Biochemist: The target is a phage protein: MNRDYIYQDMLIENGDVVLDDGRNPVLIQDRAVIAQDIKHAIIESGLAVALVGENSPSGRADLKKQIELLVEQEPRLVPGTVTLEEPRLGHIWIFADTREFGALKLEVVNNG

The starting nanobody, numbered sequentially along its chain, is: QVQLQESGGGVVGPGGSLRLACAFSGRTSGIYGMAWFRQTPGEERDFVAAIGGDGDRTSYGDFVEGRFTITRDNAKNTVNLQMNFLKPEDTADYYCAALQLLSSNDLKLYWGQGTQVTVSS

Predicted complex (target, then binder):
């Protein structure tokens, strides 16, 4: 494999491996792997469904903080660089600096 | 398609207990976390509890104050909400919800039809 990559994994969509035209698994690398792993952790935790359904401003703020704390557990990120933004209700973005691959930007929730 | 069906609602006196269940079925691939919400007519929906796909992580709304416990039985495809020390303000329709990951950026939210809980003195 190419030595320029430290992390490599299969692209997962709809719970399945995505295949290219040759029926081989599509691969993702480096910060895309980190972003996919973070998104899956948030969805797996139940915090994504909780946030999508919560309407009160204080409840949403608490859930966003819980998501931020969950994302801070990812060791490949620089501690303290995780931020959540919700530019429109139901559209959640996460920003963080990775230790080795620059900044990442991840859309977790797009309800709508 | 994913179907969610709540059960276990009813009428109970203050301080009483109820156990709600949410059964999920259909094409459940990509469903991991699940949650309970509640709503009274004319008010905003409130988050009650959430549970992760393996059942280890739970989260609760502030008003729960340790009175409710969410659990999950993946062998039976059910999520349960044990509600203790019920108060009149807990009276509401209770809904379960699931978020299905359809693609890397495509999520679908499913709701059950609800089950009524009434706490009356």
């Amino acid at each position: 494999m190419n030595r320029d990559y430290i992390y490599q994994d299969m692209l997962i969509e709809n719970g399945d491996v995505v295949l290219d035209d040759g029926r081989n698994p599509v691969l993702i690398q480096d910060r895309a792997v980190i972003a996919q792993d973070i998104k899956h952790a948030i969805i797996e935790s139940g915090l994504a469904v909780a946030l999508v359904g919560e309407n009160s401003p204080s409840g949403r703020a608490d859930l966003k903080k819980q998501i931020e704390l969950l994302v801070e557990q990812e060791p490949r990120l620089v501690p303290g660089t995780v931020t959540l933004e919700e530019p429109r209700l139901g559209h959640i973005w996460i920003f963080a600096d990775t230790r080795e691959f620059g900044a990442l930007k991840l859309e977790v929730v797009n309800n709508g | 398609q994913v179907q969610l069906q709540e059960s276990g609602g009813g009428v109970v006196g203050p301080g009483g207990s109820l156990r709600l269940a949410c059964a999920f079925s259909g094409r459940t691939s990509g469903i991991y976390g699940m949650a309970w919400f509640r709503q009274t007519p004319g008010e905003e929906r409130d988050f009650v509890a959430a549970i992760g796909g393996d059942g280890d992580r739970t989260s609760y709304g502030d008003f729960v104050e340790g009175r409710f416990t969410i659990t999950r039985d993946n062998a039976k495809n059910t999520v349960n909400l044990q509600m203790n020390f019920l108060k009149p303000e807990d009276t509401a329709d209770y809904y379960c919800a699931a978020l299905q990951l359809l693609s890397s950026n495509d999520l679908k939210l499913y709701w059950g039809q609800g089950t009524q809980v009434t706490v009356s003195s």

Structural biologist: All structures and outcomes here are computed rather than measured, with each effect judged by comparing predicted interfaces.

Biochemist: What does the binder mutation G52S do?

Structural biologist: The modelled interface improves, making this the reference. This CDR2 residue keeps its backbone hydrogen bond to target S45 and now also packs against it. Serine plausibly fills a small space that glycine leaves empty.

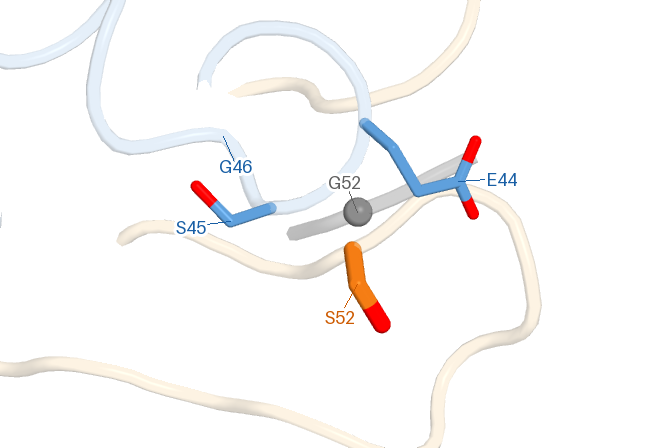
G52S near target E44, S45 and G46, with the old side chain gray, the new one orange and target residues blue. Throughout, dashed lines are the polar contacts of just the one model drawn; the text goes by what most predictions agree on, which may be fewer bonds.

Biochemist: And A35Y+G53R+L99R+L109A?

Structural biologist: That ranks far worse, with no reliable pose. In the reference, CDR3's L99 rests against target A48 and V49, and L109 against target V52. Charging one leucine and shortening the other probably spoils this nonpolar packing, though no mutation is isolated.

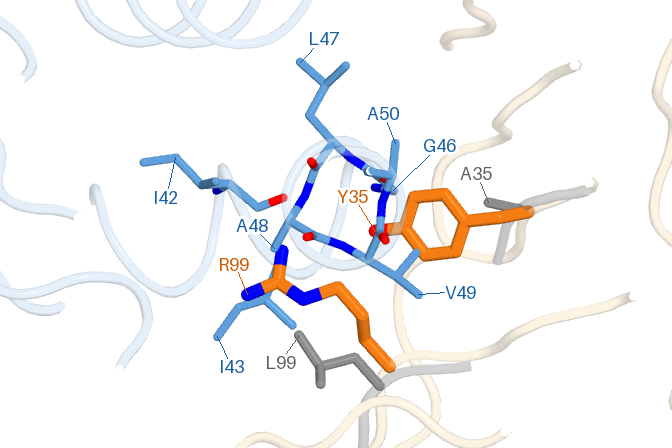
L99R and A35Y overlaid on the reference pose, near target A48, V49 and A50.

Biochemist: What about A50L?

Structural biologist: The interface deteriorates sharply, and the binder cannot be placed confidently. Its A50, in CDR2, lies against target G46. Glycine allows a very close approach, which likely leaves no room for leucine.

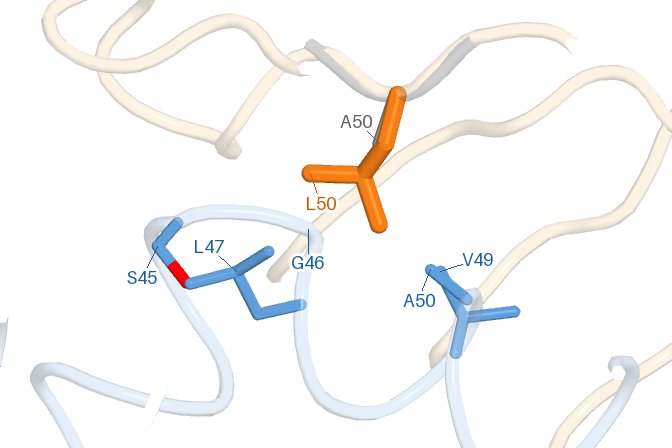
A50L overlaid on the reference pose, near target S45, G46 and L47.

Biochemist: How does G53S+L101R+L102R+L107F fare?

Structural biologist: It is superior by the score and becomes the reference. Binder S53 keeps the backbone-to-backbone bond with target E44 and also hydrogen-bonds to it through its hydroxyl. In CDR3, F107 retains leucine's packing on target I43, reaches target V109, and forms backbone bonds with target N110 and G112.

Binder R101 replaces a leucine that grazes target H40 and I43, putting a positive charge near target K39, while binder position 102 has no steady contact either way. S53 and F107 seem the likeliest contributors, but this step cannot separate them.

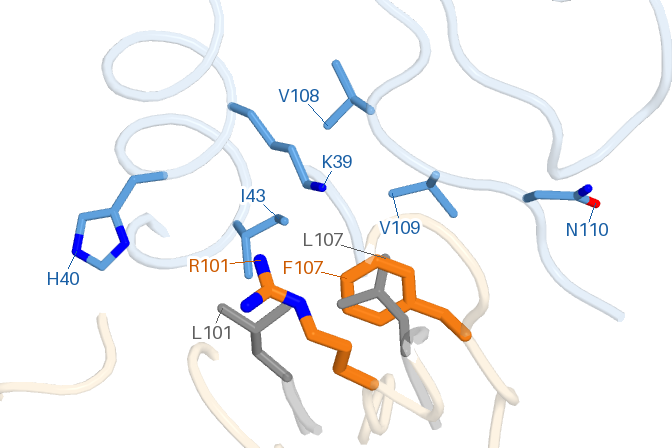
L107F and L101R near target K39, I43, V109 and N110.

Biochemist: What happens with S52R?

Structural biologist: It ranks much worse, and its pose is uncertain. Arginine is presumably too long for the space serine occupies against target S45.

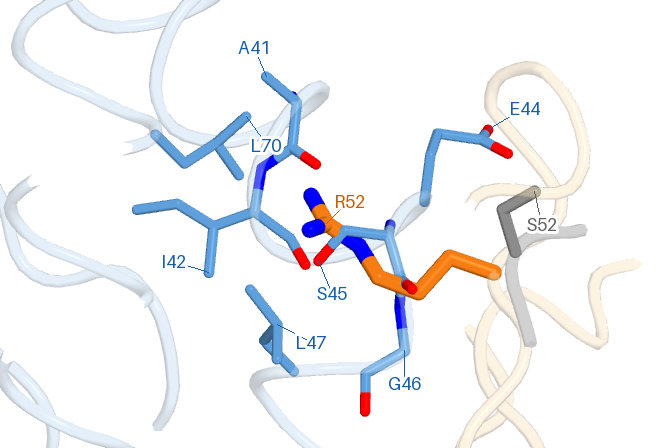
S52R overlaid on the reference pose, near target E44, S45 and G46.

Biochemist: And A50K+S52N+L99F+L109V?

Structural biologist: Far inferior by the score, without a dependable pose. Both CDR2 residues facing target G46 and S45 grow, and both CDR3 leucines touching target V52 change shape. Crowding is plausible, but the blame cannot be assigned.

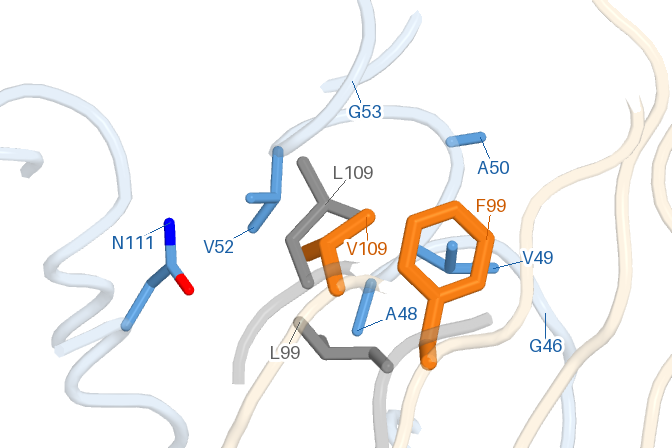
L99F and L109V overlaid on the reference pose, near target A48, V49 and V52.

Biochemist: What does A35L+S53P+A97T+F107L give?

Structural biologist: A large deterioration, with no trustworthy placement. Proline removes the hydroxyl that bonds to target E44, and leucine replaces the ring against target I43 and V109. The two binder alanines only skim target V49, and larger residues may fit poorly there.

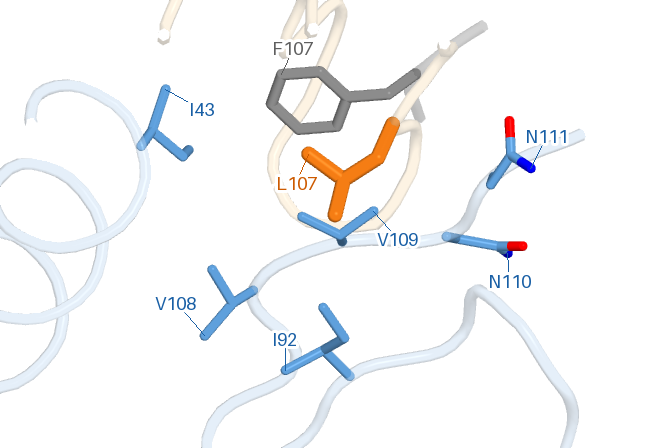
F107L overlaid on the reference pose, near target I43, V109 and N110.

Biochemist: And S52N alone?

Structural biologist: It ranks far worse. Asparagine still packs on target S45, so the contacts do not explain the drop. Together with S52R, it suggests that serine is near the size limit here.

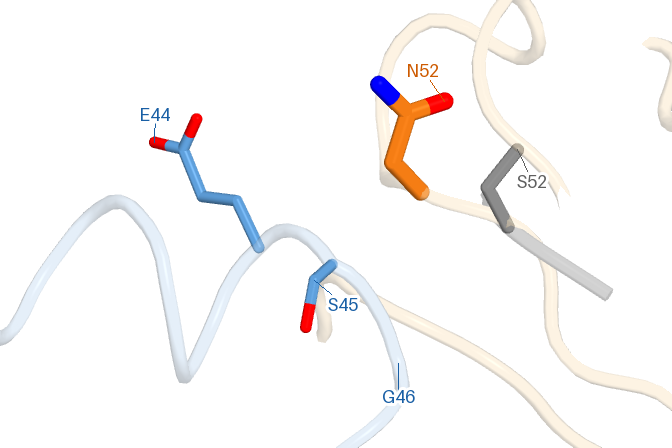
S52N near target E44, S45 and G46.

Biochemist: How about G33N+R57S+S59A+A98S?

Structural biologist: The modelled interface deteriorates greatly, and no pose is convincing. All four original residues make only glancing contacts. G33, in CDR1, lies close to target I43, E44, G46 and V49, so asparagine might crowd that surface, though the cause is unresolved.

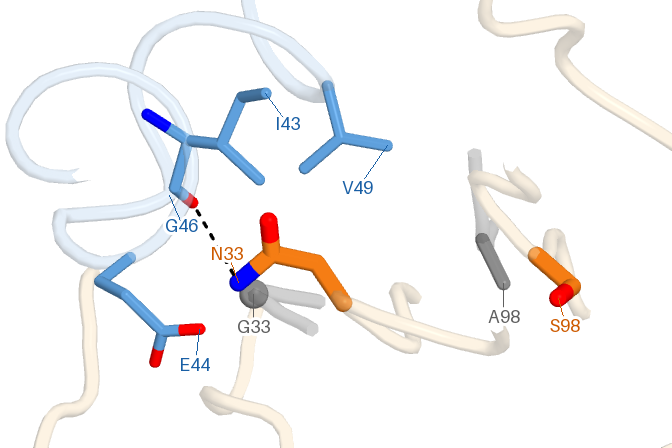
G33N and A98S near target I43, E44, G46 and V49.

Biochemist: What does A50L do in the current reference?

Structural biologist: Again it ranks far worse, with an uncertain pose. Alanine still sits on target G46 in this reference, and the same result in two backgrounds supports a tight fit.

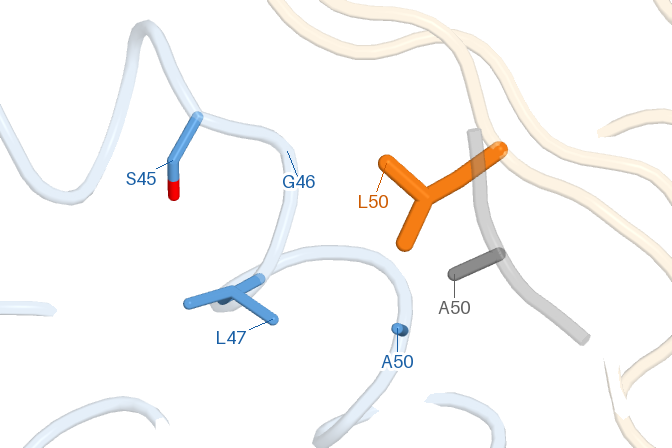
A50L near target S45, G46, L47 and A50.

Biochemist: And Y32H+I51M+S53G+D106Y?

Structural biologist: That is much inferior by the score and cannot be positioned reliably. It replaces the CDR1 tyrosine covering target I43 and E44 and removes the binder's S53 hydroxyl. Those changes may matter most, since binder I51 and D106 hardly meet the target.

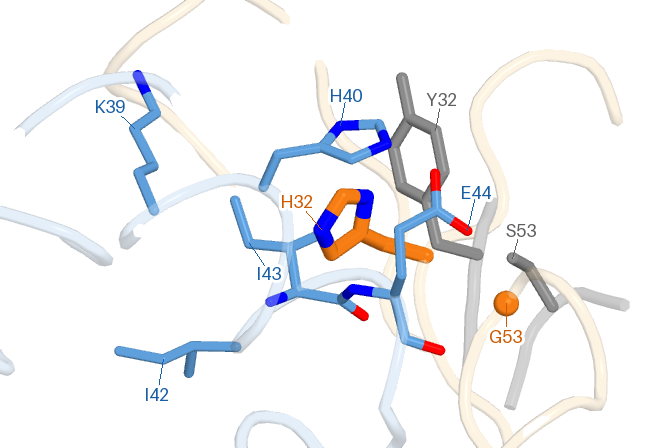
Y32H and S53G overlaid on the reference pose, near target H40, I43 and E44.

Biochemist: What comes of S53R+S59N+A97G+F107G?

Structural biologist: The interface deteriorates severely, leaving no credible pose. Glycine removes the side chain bridging target I43 and V109, a likely cost. Arginine could in principle pair with target E44, but any such attraction does not rescue this combination.

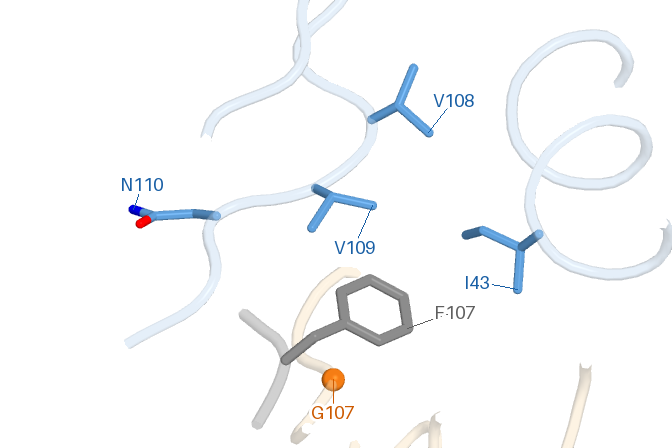
F107G overlaid on the reference pose, near target I43 and V109.

Biochemist: And Y32S+G33A+S52N+R57F?

Structural biologist: It ranks worse, and the pose shifts. Binder S32 loses tyrosine's packing, and S53 loses its backbone bond to target E44. Binder F57, however, packs on target S45, L47 and L70, where arginine only brushes L70. That may be why the drop is smaller than with S52N alone.

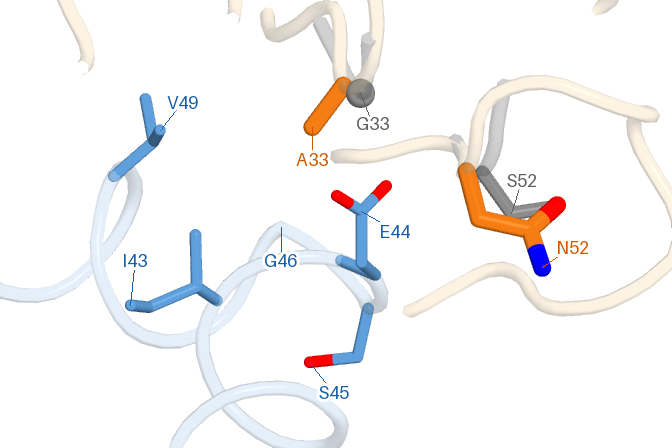
G33A and S52N near target I43, E44 and S45, with the old binder overlaid on the new pose.

Biochemist: What about G33A+R101D+N105M+K108A?

Structural biologist: It is far inferior by the score, even though binder D101 turns a like-charge approach to target K39 into a salt bridge. The pose moves, and CDR3's M105 loses asparagine's hydrogen bonds to target K39 and N110, instead meeting target A35 and the backbone of target E107. One favorable charge pair apparently cannot offset the rearrangement.

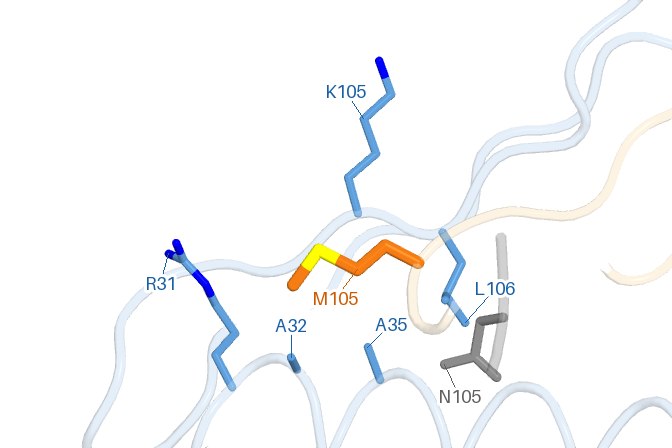
N105M near target A32, A35 and L106, with the old binder overlaid on the new pose.

Biochemist: How does Y32T+A35T+I51L+S53K compare?

Structural biologist: It ranks much worse. Binder T35 gains packing on target G46 and V49, but T32 scarcely reaches target I43 and E44. Binder K53 keeps the backbone bond to target E44, yet trades serine's side-chain bond for packing, with no salt bridge. The losses probably outweigh the gains.

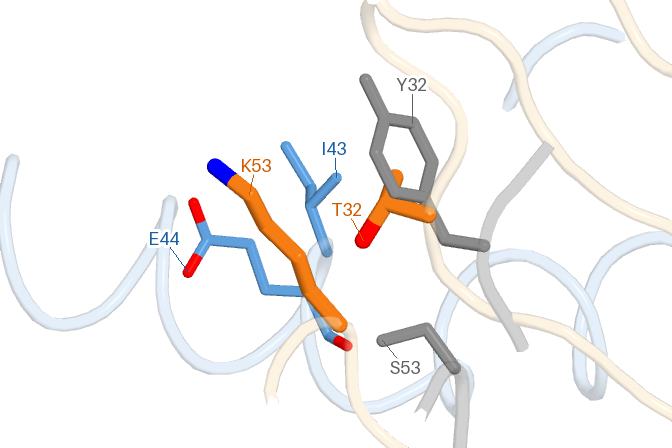
Y32T and S53K near target I43 and E44.

Biochemist: And A50M+N105Q+F107Y+L109F?

Structural biologist: The modelled interface deteriorates steeply, and the pose is unreliable. All four side chains grow, three at CDR3 positions that bond to the target's tail, N110 to G112. Given A50L, methionine against target G46 is a reasonable suspect.

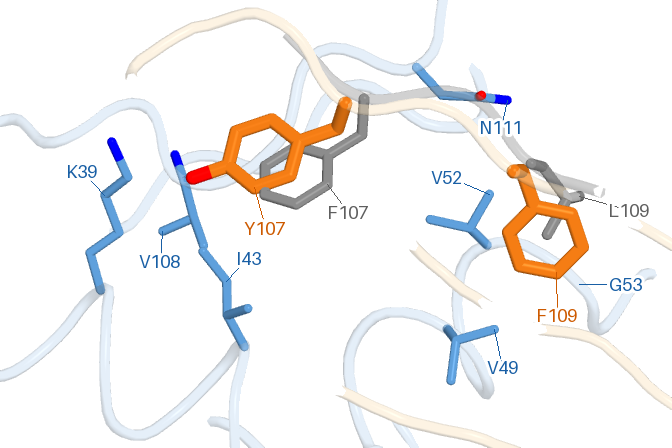
F107Y and L109F overlaid on the reference pose, near target I43, V52 and N111.

Biochemist: What does S53G do by itself?

Structural biologist: It ranks worse. Glycine still bonds to target E44 through its backbone, but the hydroxyl's bond is gone. This isolates a benefit from serine, plausibly through that bond, although contacts also change elsewhere.

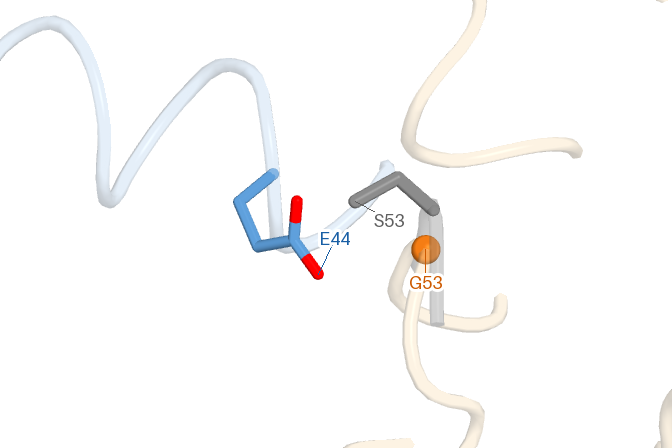
S53G beside target E44.

Biochemist: Which design ranks best overall?

Structural biologist: The one from step four, carrying G52S+G53S+L101R+L102R+L107F. It ranks far better than the start and has a confidently predicted interface: QVQLQESGGGVVGPGGSLRLACAFSGRTSGIYGMAWFRQTPGEERDFVAAISSDGDRTSYGDFVEGRFTITRDNAKNTVNLQMNFLKPEDTADYYCAALQRRSSNDFKLYWGQGTQVTVSS

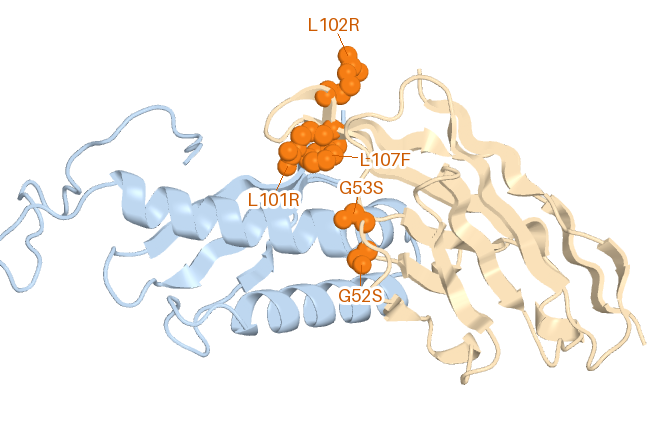
The final complex, with the target pale blue, the binder pale orange and side chains that differ from the start as orange spheres.

Biochemist: So what does this target want from a binder?

Structural biologist: The predictions favor small CDR2 residues against target E44 to G46: alanine at 50 and serines at 52 and 53. These have the clearest support, from single mutations.

Contacts and combined mutations suggest keeping aromatic Y32 and F107 around target I43, nonpolar L99 and L109 over target A48, V49 and V52, and polar S104 and N105 beside target K39, with the CDR3 backbone bonding to the target's tail. Binder framework residues F37, R45, F47 and W111 also contact the target around A50 to N55, but no step varies them.

The predictions argue against enlarging binder positions 50 and 52, removing the hydroxyl at 53 and, less certainly, stripping away the aromatic rings or giving up CDR3's hydrogen bonds for a single salt bridge.